User: A phenylalanine is the only aromatic residue in a mostly helical site on my target, a VapC family toxin from a type II toxin-antitoxin system of the PVC group.

Target sequence: MILIDSTKYITWMRQGRNPVALLVPSLTTGELLTCGIVRIEVLRGVIKPKAKAELTRFFDIIPEIPLTSVLLREAAELAWTLDRQGQVLPLSDLIIATCAKRAGATVITEDLHFRQIPGLKLRADL

Starting minibinder, 92 residues: NSNHGETDKEGLRELIETLDAYIKGEGTPIELSLRVTDIAYRDHSKKAKRKLSKVLKAAIKKLRKQGADEFMLKILELIDMVFFDPSHDPDN

Computed backbone of the complex, before any changes:
Amino acid sequence: MILIDSTKYITWMRQGRNPVALLVPSLTTGELLTCGIVRIEVLRGVIKPKAKAELTRFFDIIPEIPLTSVLLREAAELAWTLDRQGQVLPLSDLIIATCAKRAGATVITEDLHFRQIPGLKLRADL
Amino acid sequence: NSNHGETDKEGLRELIETLDAYIKGEGTPIELSLRVTDIAYRDHSKKAKRKLSKVLKAAIKKLRKQGADEFMLKILELIDMVFFDPSHDPDN
Repeated sequence: MILIDSTKYITWMRQGRNPVALLVPSLTTGELLTCGIVRIEVLRGVIKPKAKAELTRFFDIIPEIPLTSVLLREAAELAWTLDRQGQVLPLSDLIIATCAKRAGATVITEDLHFRQIPGLKLRADL
Repeated sequence: NSNHGETDKEGLRELIETLDAYIKGEGTPIELSLRVTDIAYRDHSKKAKRKLSKVLKAAIKKLRKQGADEFMLKILELIDMVFFDPSHDPDN
């Protein structure tokens, strides 16, 4: 199972690549998960209405890890622990990482800040 | 539209054969989706894309009436939107 970080989607789009086209094989094989934070961060950055519609349909198909009270409590504990270690991470990274850990998913990202999170599986590429 | 006629004809033939086989009860939803994805990744002319889209839409409609797996059908619709249907050509 893999979870694609928001910054990976944004990077592909800036390179003129279509992230939906790139991820169809992973979706087809059932490897792909997402969470609400990734959906929000990706969609808020899309200007063209047809691109927004395509990505919206794509995100509506991907199995989504729910942002439950239990998950958010876990993310808060992670944030508190890392802050005491001098490692203040963005809220979005903490929630994405907590989703991935609960699902046993590998986070696909090039953001090295994720390396500060204990027990998180990371890969740079599909 | 100037097309690569042989490549376009092969892609269309393979799609029709793949869909017809599945409609007749051959293969799994995952196998169908992967075969359609492989065809979609090929370089197709605009003319070929219109024909591929028409064929895929007709097959999705038929499969849905037969009660086929809805997750598979949504993936096939996404493939049509992203690769074949010219009315959904978003600039990224």

How are the variants judged?

Model: Each is made from the current lead, the best design so far, and compared with it. Every structure and effect on binding here is computed, not measured.

User: Binder L78, in helix 4, rests against target V20, F58 and I61. In what direction, if any, would L78E move binding?

Model: Sharply downward, by prediction. No reliable binding arrangement emerges, probably because a charged carboxylate is costly to bury among those nonpolar side chains.

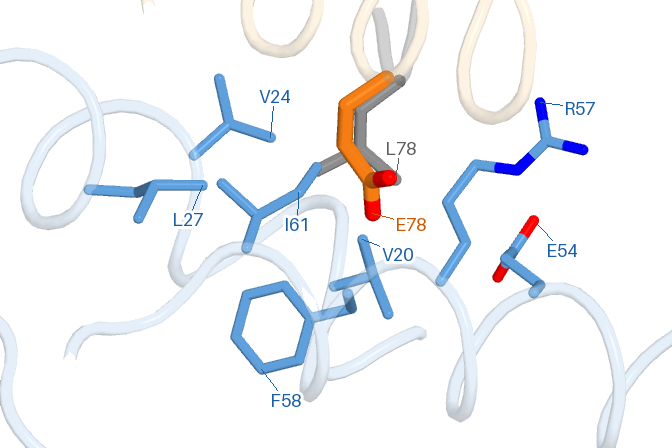
L78E overlaid on the earlier pose, with the old side chain gray, the new one orange, and target residues including V20, F58 and I61 blue. Only one of the repeated predictions is pictured each time, with dashes for its possible hydrogen bonds; the text counts only contacts that most of the models share.

User: Binder Y22, in helix 1, has no consistent contact with the target. Should I worry that Y22F might wreck binding?

Model: No, it seems to leave predicted binding alone. Phenylalanine also stays off the target, which may be why removing the hydroxyl matters little. A salt bridge from binder D91 to target K48 disappears at no evident cost. The starting design remains the current lead.

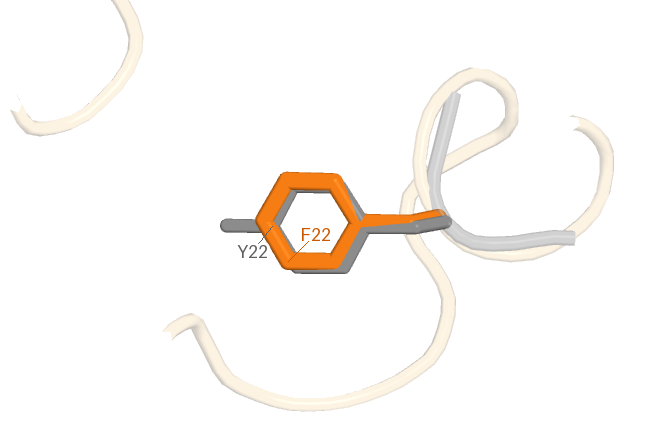
Y22F, with no target residue near enough to draw.

User: Binder V82, in helix 4, touches target V20, A21 and E54. Does V82R represent an improvement?

Model: No, a large predicted regression, with no dependable placement on the target. Although arginine could in principle pair with target E54, it is likely too long and polar for the space valine fills.

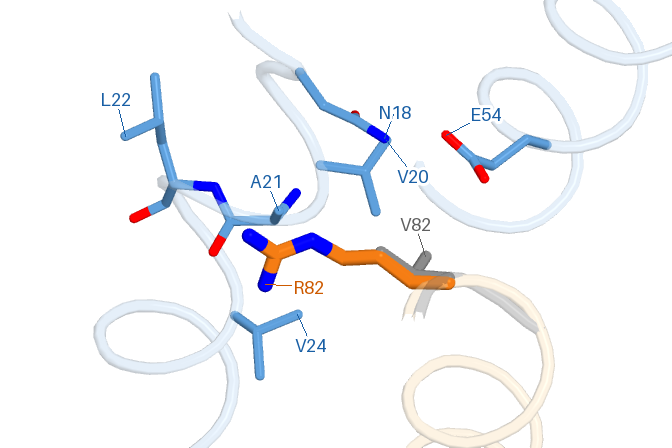
V82R overlaid on the earlier pose, near target V20, A21 and E54.

User: Consider H88I, in the loop after binder helix 4, where histidine only grazes target E54. Does it raise, lower or preserve binding?

Model: It raises predicted binding, and this variant becomes the current lead. Isoleucine lies against target K50, plausibly using the hydrocarbon stretch of the lysine as a nonpolar surface. Binder L34 also gains target T29, and binder L78 gains target R57. The improvement comes despite losing the D91 salt bridge and a backbone hydrogen bond from binder S87 to target K50.

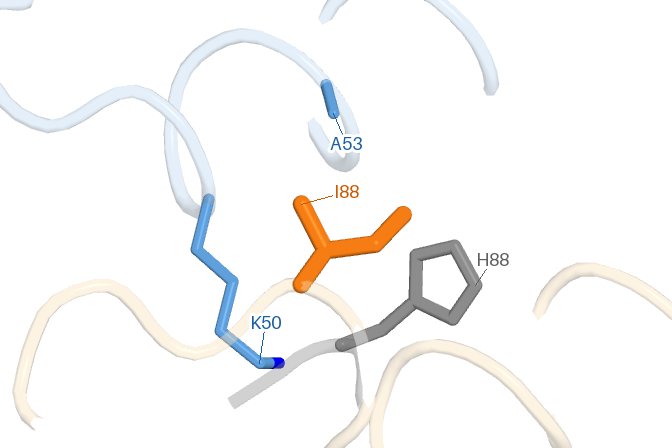
H88I beside target K50 and A53.

User: Binder S33, in helix 2, sits against target T28. Would S33Q outcompete the current lead?

Model: No, it is expected to lose. Glutamine still meets target T28, but binder L34 loses target T29 and binder P90 loses target K50. The longer side chain may nudge the surfaces apart.

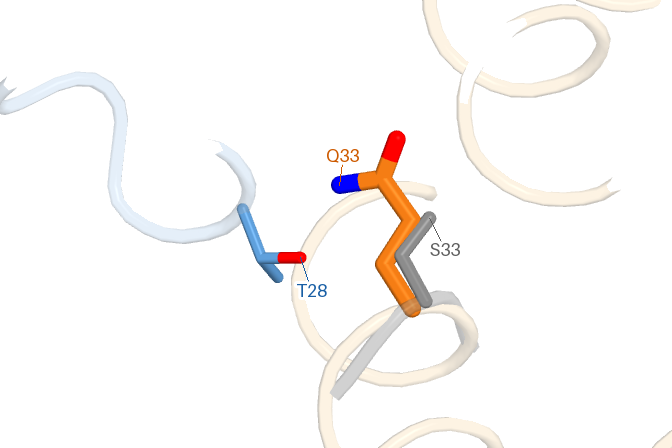
S33Q beside target T28.

User: Back in the binder's loop, I88 leans on target K50. Is the I88F variant a weaker or stronger partner?

Model: Weaker, the prediction suggests. The ring only skims target K50, and binder P90 loses its contact with that lysine. Shape seems to matter here as well as nonpolar character, with a branched chain fitting better than a flat ring.

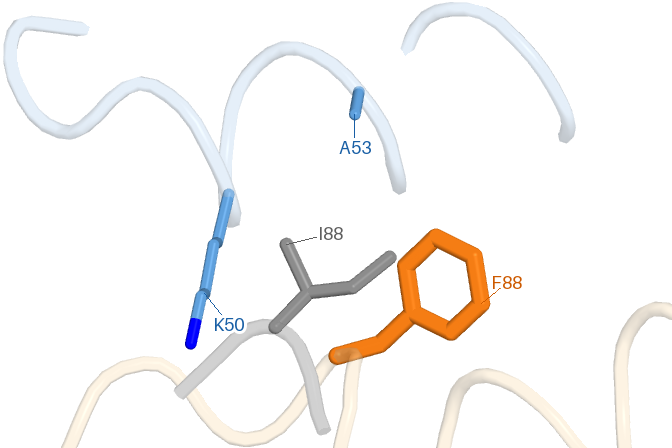
I88F beside target K50 and A53.

User: Binder I30, in helix 2, just brushes target T28. Which way, if any, would I30V move binding?

Model: Neither way; computed binding stays put. Valine brushes the same threonine, so the deleted carbon probably contributes little. The current lead keeps I30.

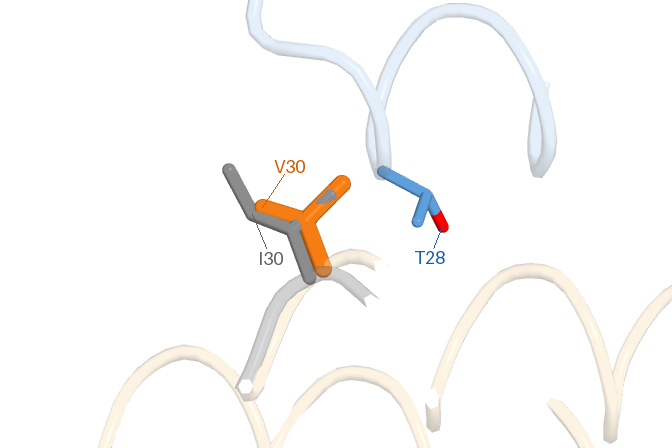
I30V near target T28.

User: Binder K74, in helix 4, lies along target I61. I'm worried K74R might wreck binding. Should I be?

Model: No, modelled binding is about the same. Arginine keeps that contact and adds a hydrogen bond to the backbone of target D60. The bond may merely replace one made with water, giving little net gain. The mutation is not carried forward.

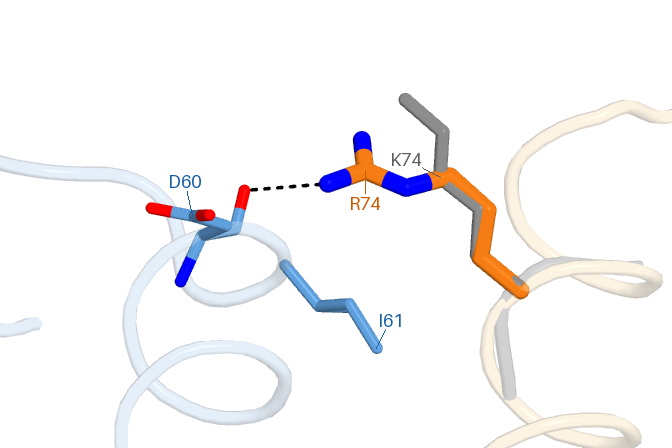
K74R beside target D60 and I61.

User: I30L moves the branch point of the binder side chain that skims target T28. Is that an improvement?

Model: No, predicted binding is neither better nor worse, so I30 stays. Leucine meets target T28 more fully, while binder L34 loses target T29, and the two changes may offset each other.

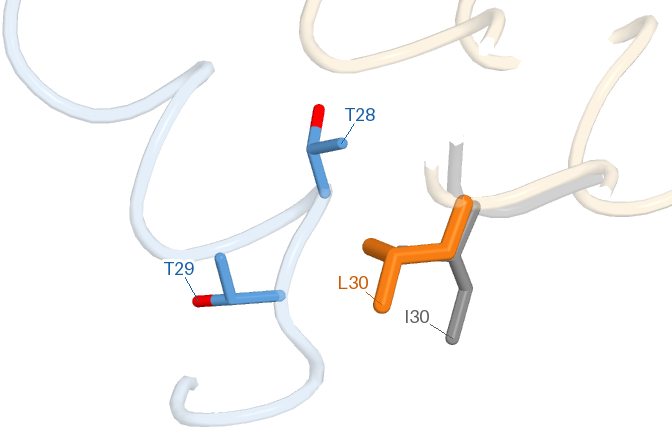
I30L near target T28 and T29.

User: Consider L78Y. The binder's leucine now contacts target V20, R57, F58 and I61. Does tyrosine raise, lower or preserve binding?

Model: It lowers predicted binding greatly, leaving no trustworthy structure for the complex. Having target F58 nearby does not guarantee ring stacking. Tyrosine is probably too bulky, and its hydroxyl would need a polar partner if buried.

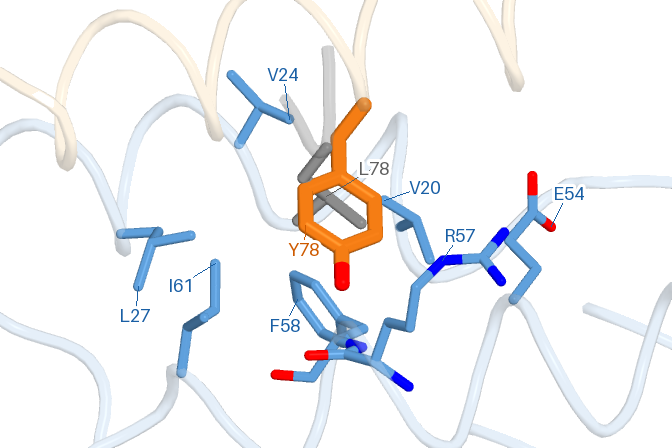
L78Y overlaid on the earlier pose, among target V20, R57, F58 and I61.

User: Binder L34, in helix 2, covers target T28 and T29. Would L34M outcompete the current lead?

Model: Plausibly not; they are evenly matched in the prediction, and leucine stays. Methionine reaches both threonines too, suggesting that this spot accepts either nonpolar shape.

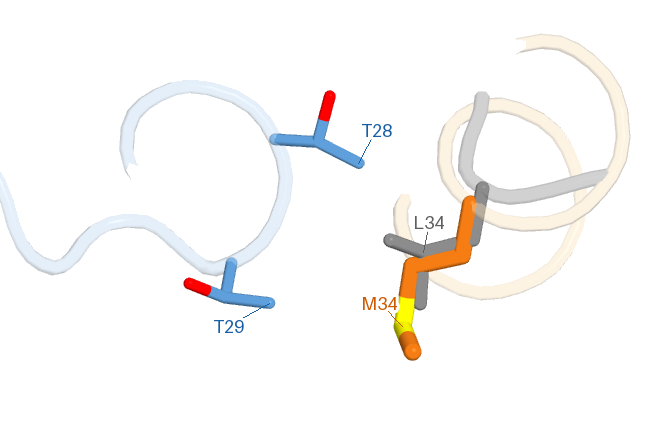
L34M beside target T28 and T29.

User: Binder F83, in helix 4, presses on target A21. Does F83Y make a weaker or stronger partner?

Model: Much weaker, as modelled. Tyrosine keeps that contact and even hydrogen bonds to the backbone of target A21, but binder V82 loses its contact with the same alanine. Accommodating the hydroxyl may disturb the close fit and strip away water at a cost the new bond cannot repay.

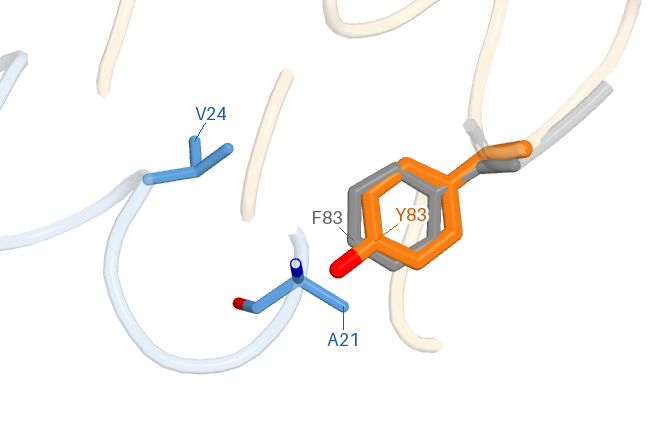
F83Y beside target A21 and V24.

User: L78M keeps a nonpolar side chain where the binder's leucine meets target V20, R57, F58 and I61. In what direction, if any, would binding move?

Model: Steeply downward, by prediction, and no convincing docked arrangement remains. Charge and aromatic bulk cannot explain this one. With glutamate, tyrosine and methionine all faring badly, the likely requirement is leucine's compact, branched, nonpolar shape.

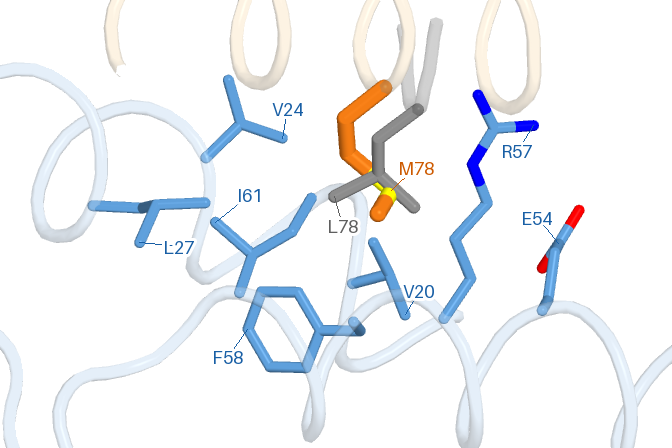
L78M overlaid on the earlier pose, among target V20, R57, F58 and I61.

User: Binder T37, in helix 2, touches target V24. Should I worry about T37I wrecking binding?

Model: No, it is predicted to enhance it, and T37I joins H88I in the current lead. Isoleucine spans target V24, P25 and T28, and binder I75 now reaches target T28 too. Swapping threonine's hydroxyl for an ethyl group keeps the branching and probably covers this largely nonpolar patch better.

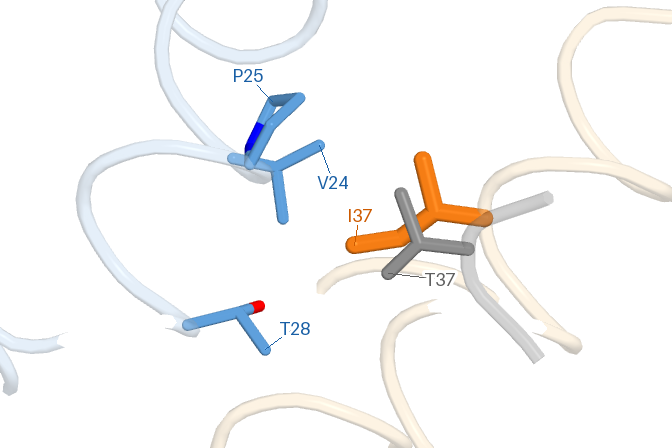
T37I beside target V24, P25 and T28.

User: In this new lead, binder K74 still rests on target I61. Does K74R represent an improvement now?

Model: No, computed binding is again neither better nor worse, so lysine stays. Arginine touches target I61 and bonds to the backbone of target D60 as before, reinforcing the idea that this bond adds little.

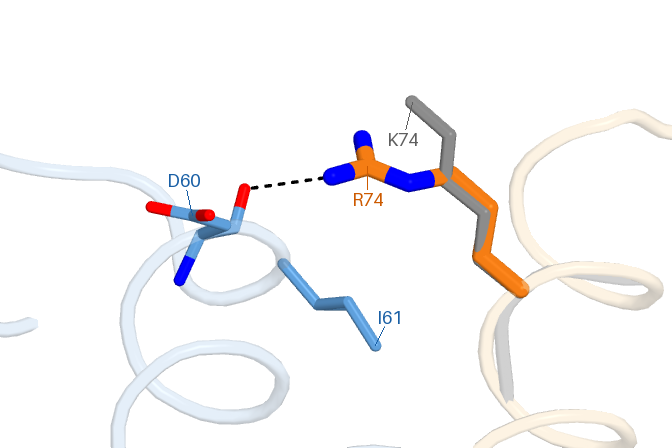
K74R next to target D60 and I61.

User: Consider S2N, in the binder's N-terminal loop, where serine makes no lasting contact with the target. Does it raise, lower or preserve binding?

Model: It preserves predicted binding and is not adopted. Asparagine finds no regular partner either, presumably because this end of the chain lies away from the interface.

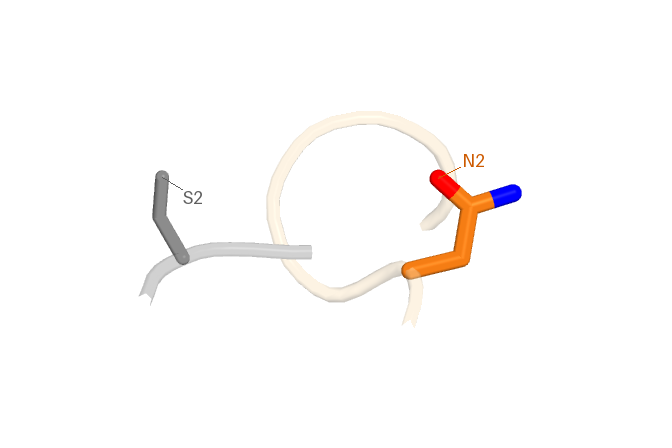
S2N, with the old binder overlaid on the new pose and no target residue near enough to draw.

User: Binder I30 still only grazes target T28. With T37I in place, would I30V outcompete the current lead?

Model: Plausibly not; the predictions put them level, and I30 stays. Valine makes the same glancing contact. This looks like an edge position, where isoleucine, valine and leucine serve about equally.

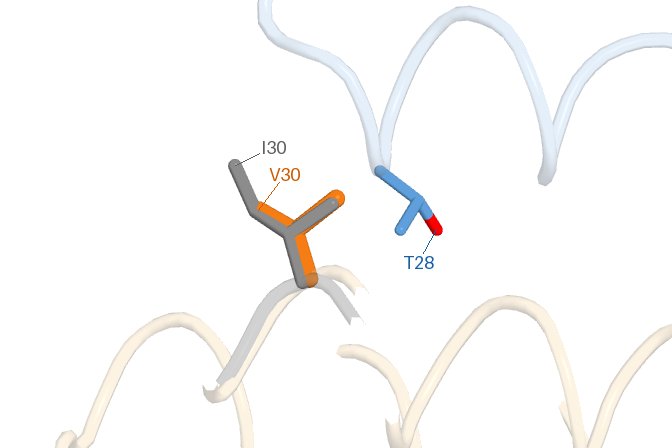
I30V next to target T28.

User: Binder Y41, in helix 2, lies against target P25 and hydrogen bonds to the backbone of target A21. Is Y41M a weaker or stronger partner?

Model: Weaker, it appears from the prediction. Methionine keeps the proline contact but loses the hydrogen bond, and binder S33 slips off target T28. Tyrosine probably suits this spot by supplying both a ring for the proline and a well-placed hydroxyl.

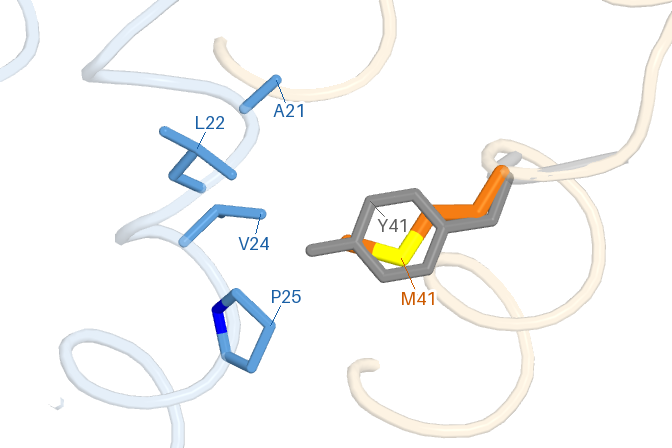
Y41M beside target A21, L22, V24 and P25.

User: Which design comes out best overall?

Model: The T37I/H88I variant, which has a confidently modelled interface and is predicted to bind far better than the start.

Its sequence: NSNHGETDKEGLRELIETLDAYIKGEGTPIELSLRVIDIAYRDHSKKAKRKLSKVLKAAIKKLRKQGADEFMLKILELIDMVFFDPSIDPDN

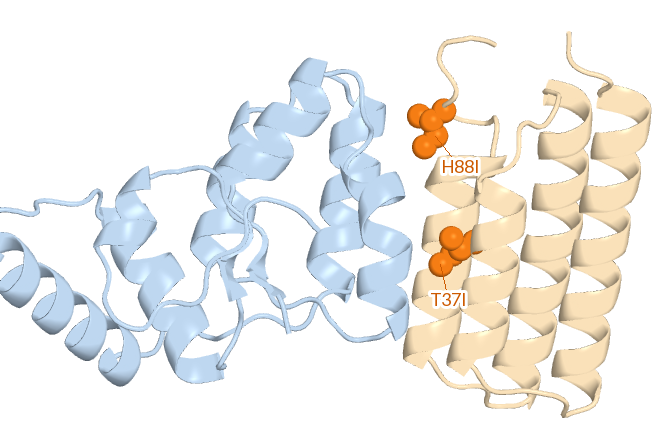
The whole final complex, with the target pale blue, the binder pale orange and the T37I/H88I side chains as orange spheres.

User: What does this target want from a binder?

Model: The predictions favor a closely fitted nonpolar face built from binder helices 2 and 4. In helix 4, that means leucine at 78 against target V20, F58 and I61, a small valine at 82 against target V20 and A21, and phenylalanine at 83 over target A21. Binder F71, I75 and M81 also make contact, but no variant tests them.

In helix 2, they favor isoleucine at 37 across target V24, P25 and T28, tyrosine at 41 for its ring and hydrogen bond, and serine over glutamine at 33. In the binder's loop, isoleucine at 88 suits target K50 better than histidine or phenylalanine does. Binder positions 2, 22, 30, 34 and 74 tolerate the conservative swaps tried, without gain.

The predictions argue against charge at binder 78 or 82, aromatic bulk at 78 or 88, and even a mild change of shape at 78. Nor do they reward hydrogen bonds for their own sake: the one added at binder 74 brings no benefit, and the one at 83 comes with a large predicted loss.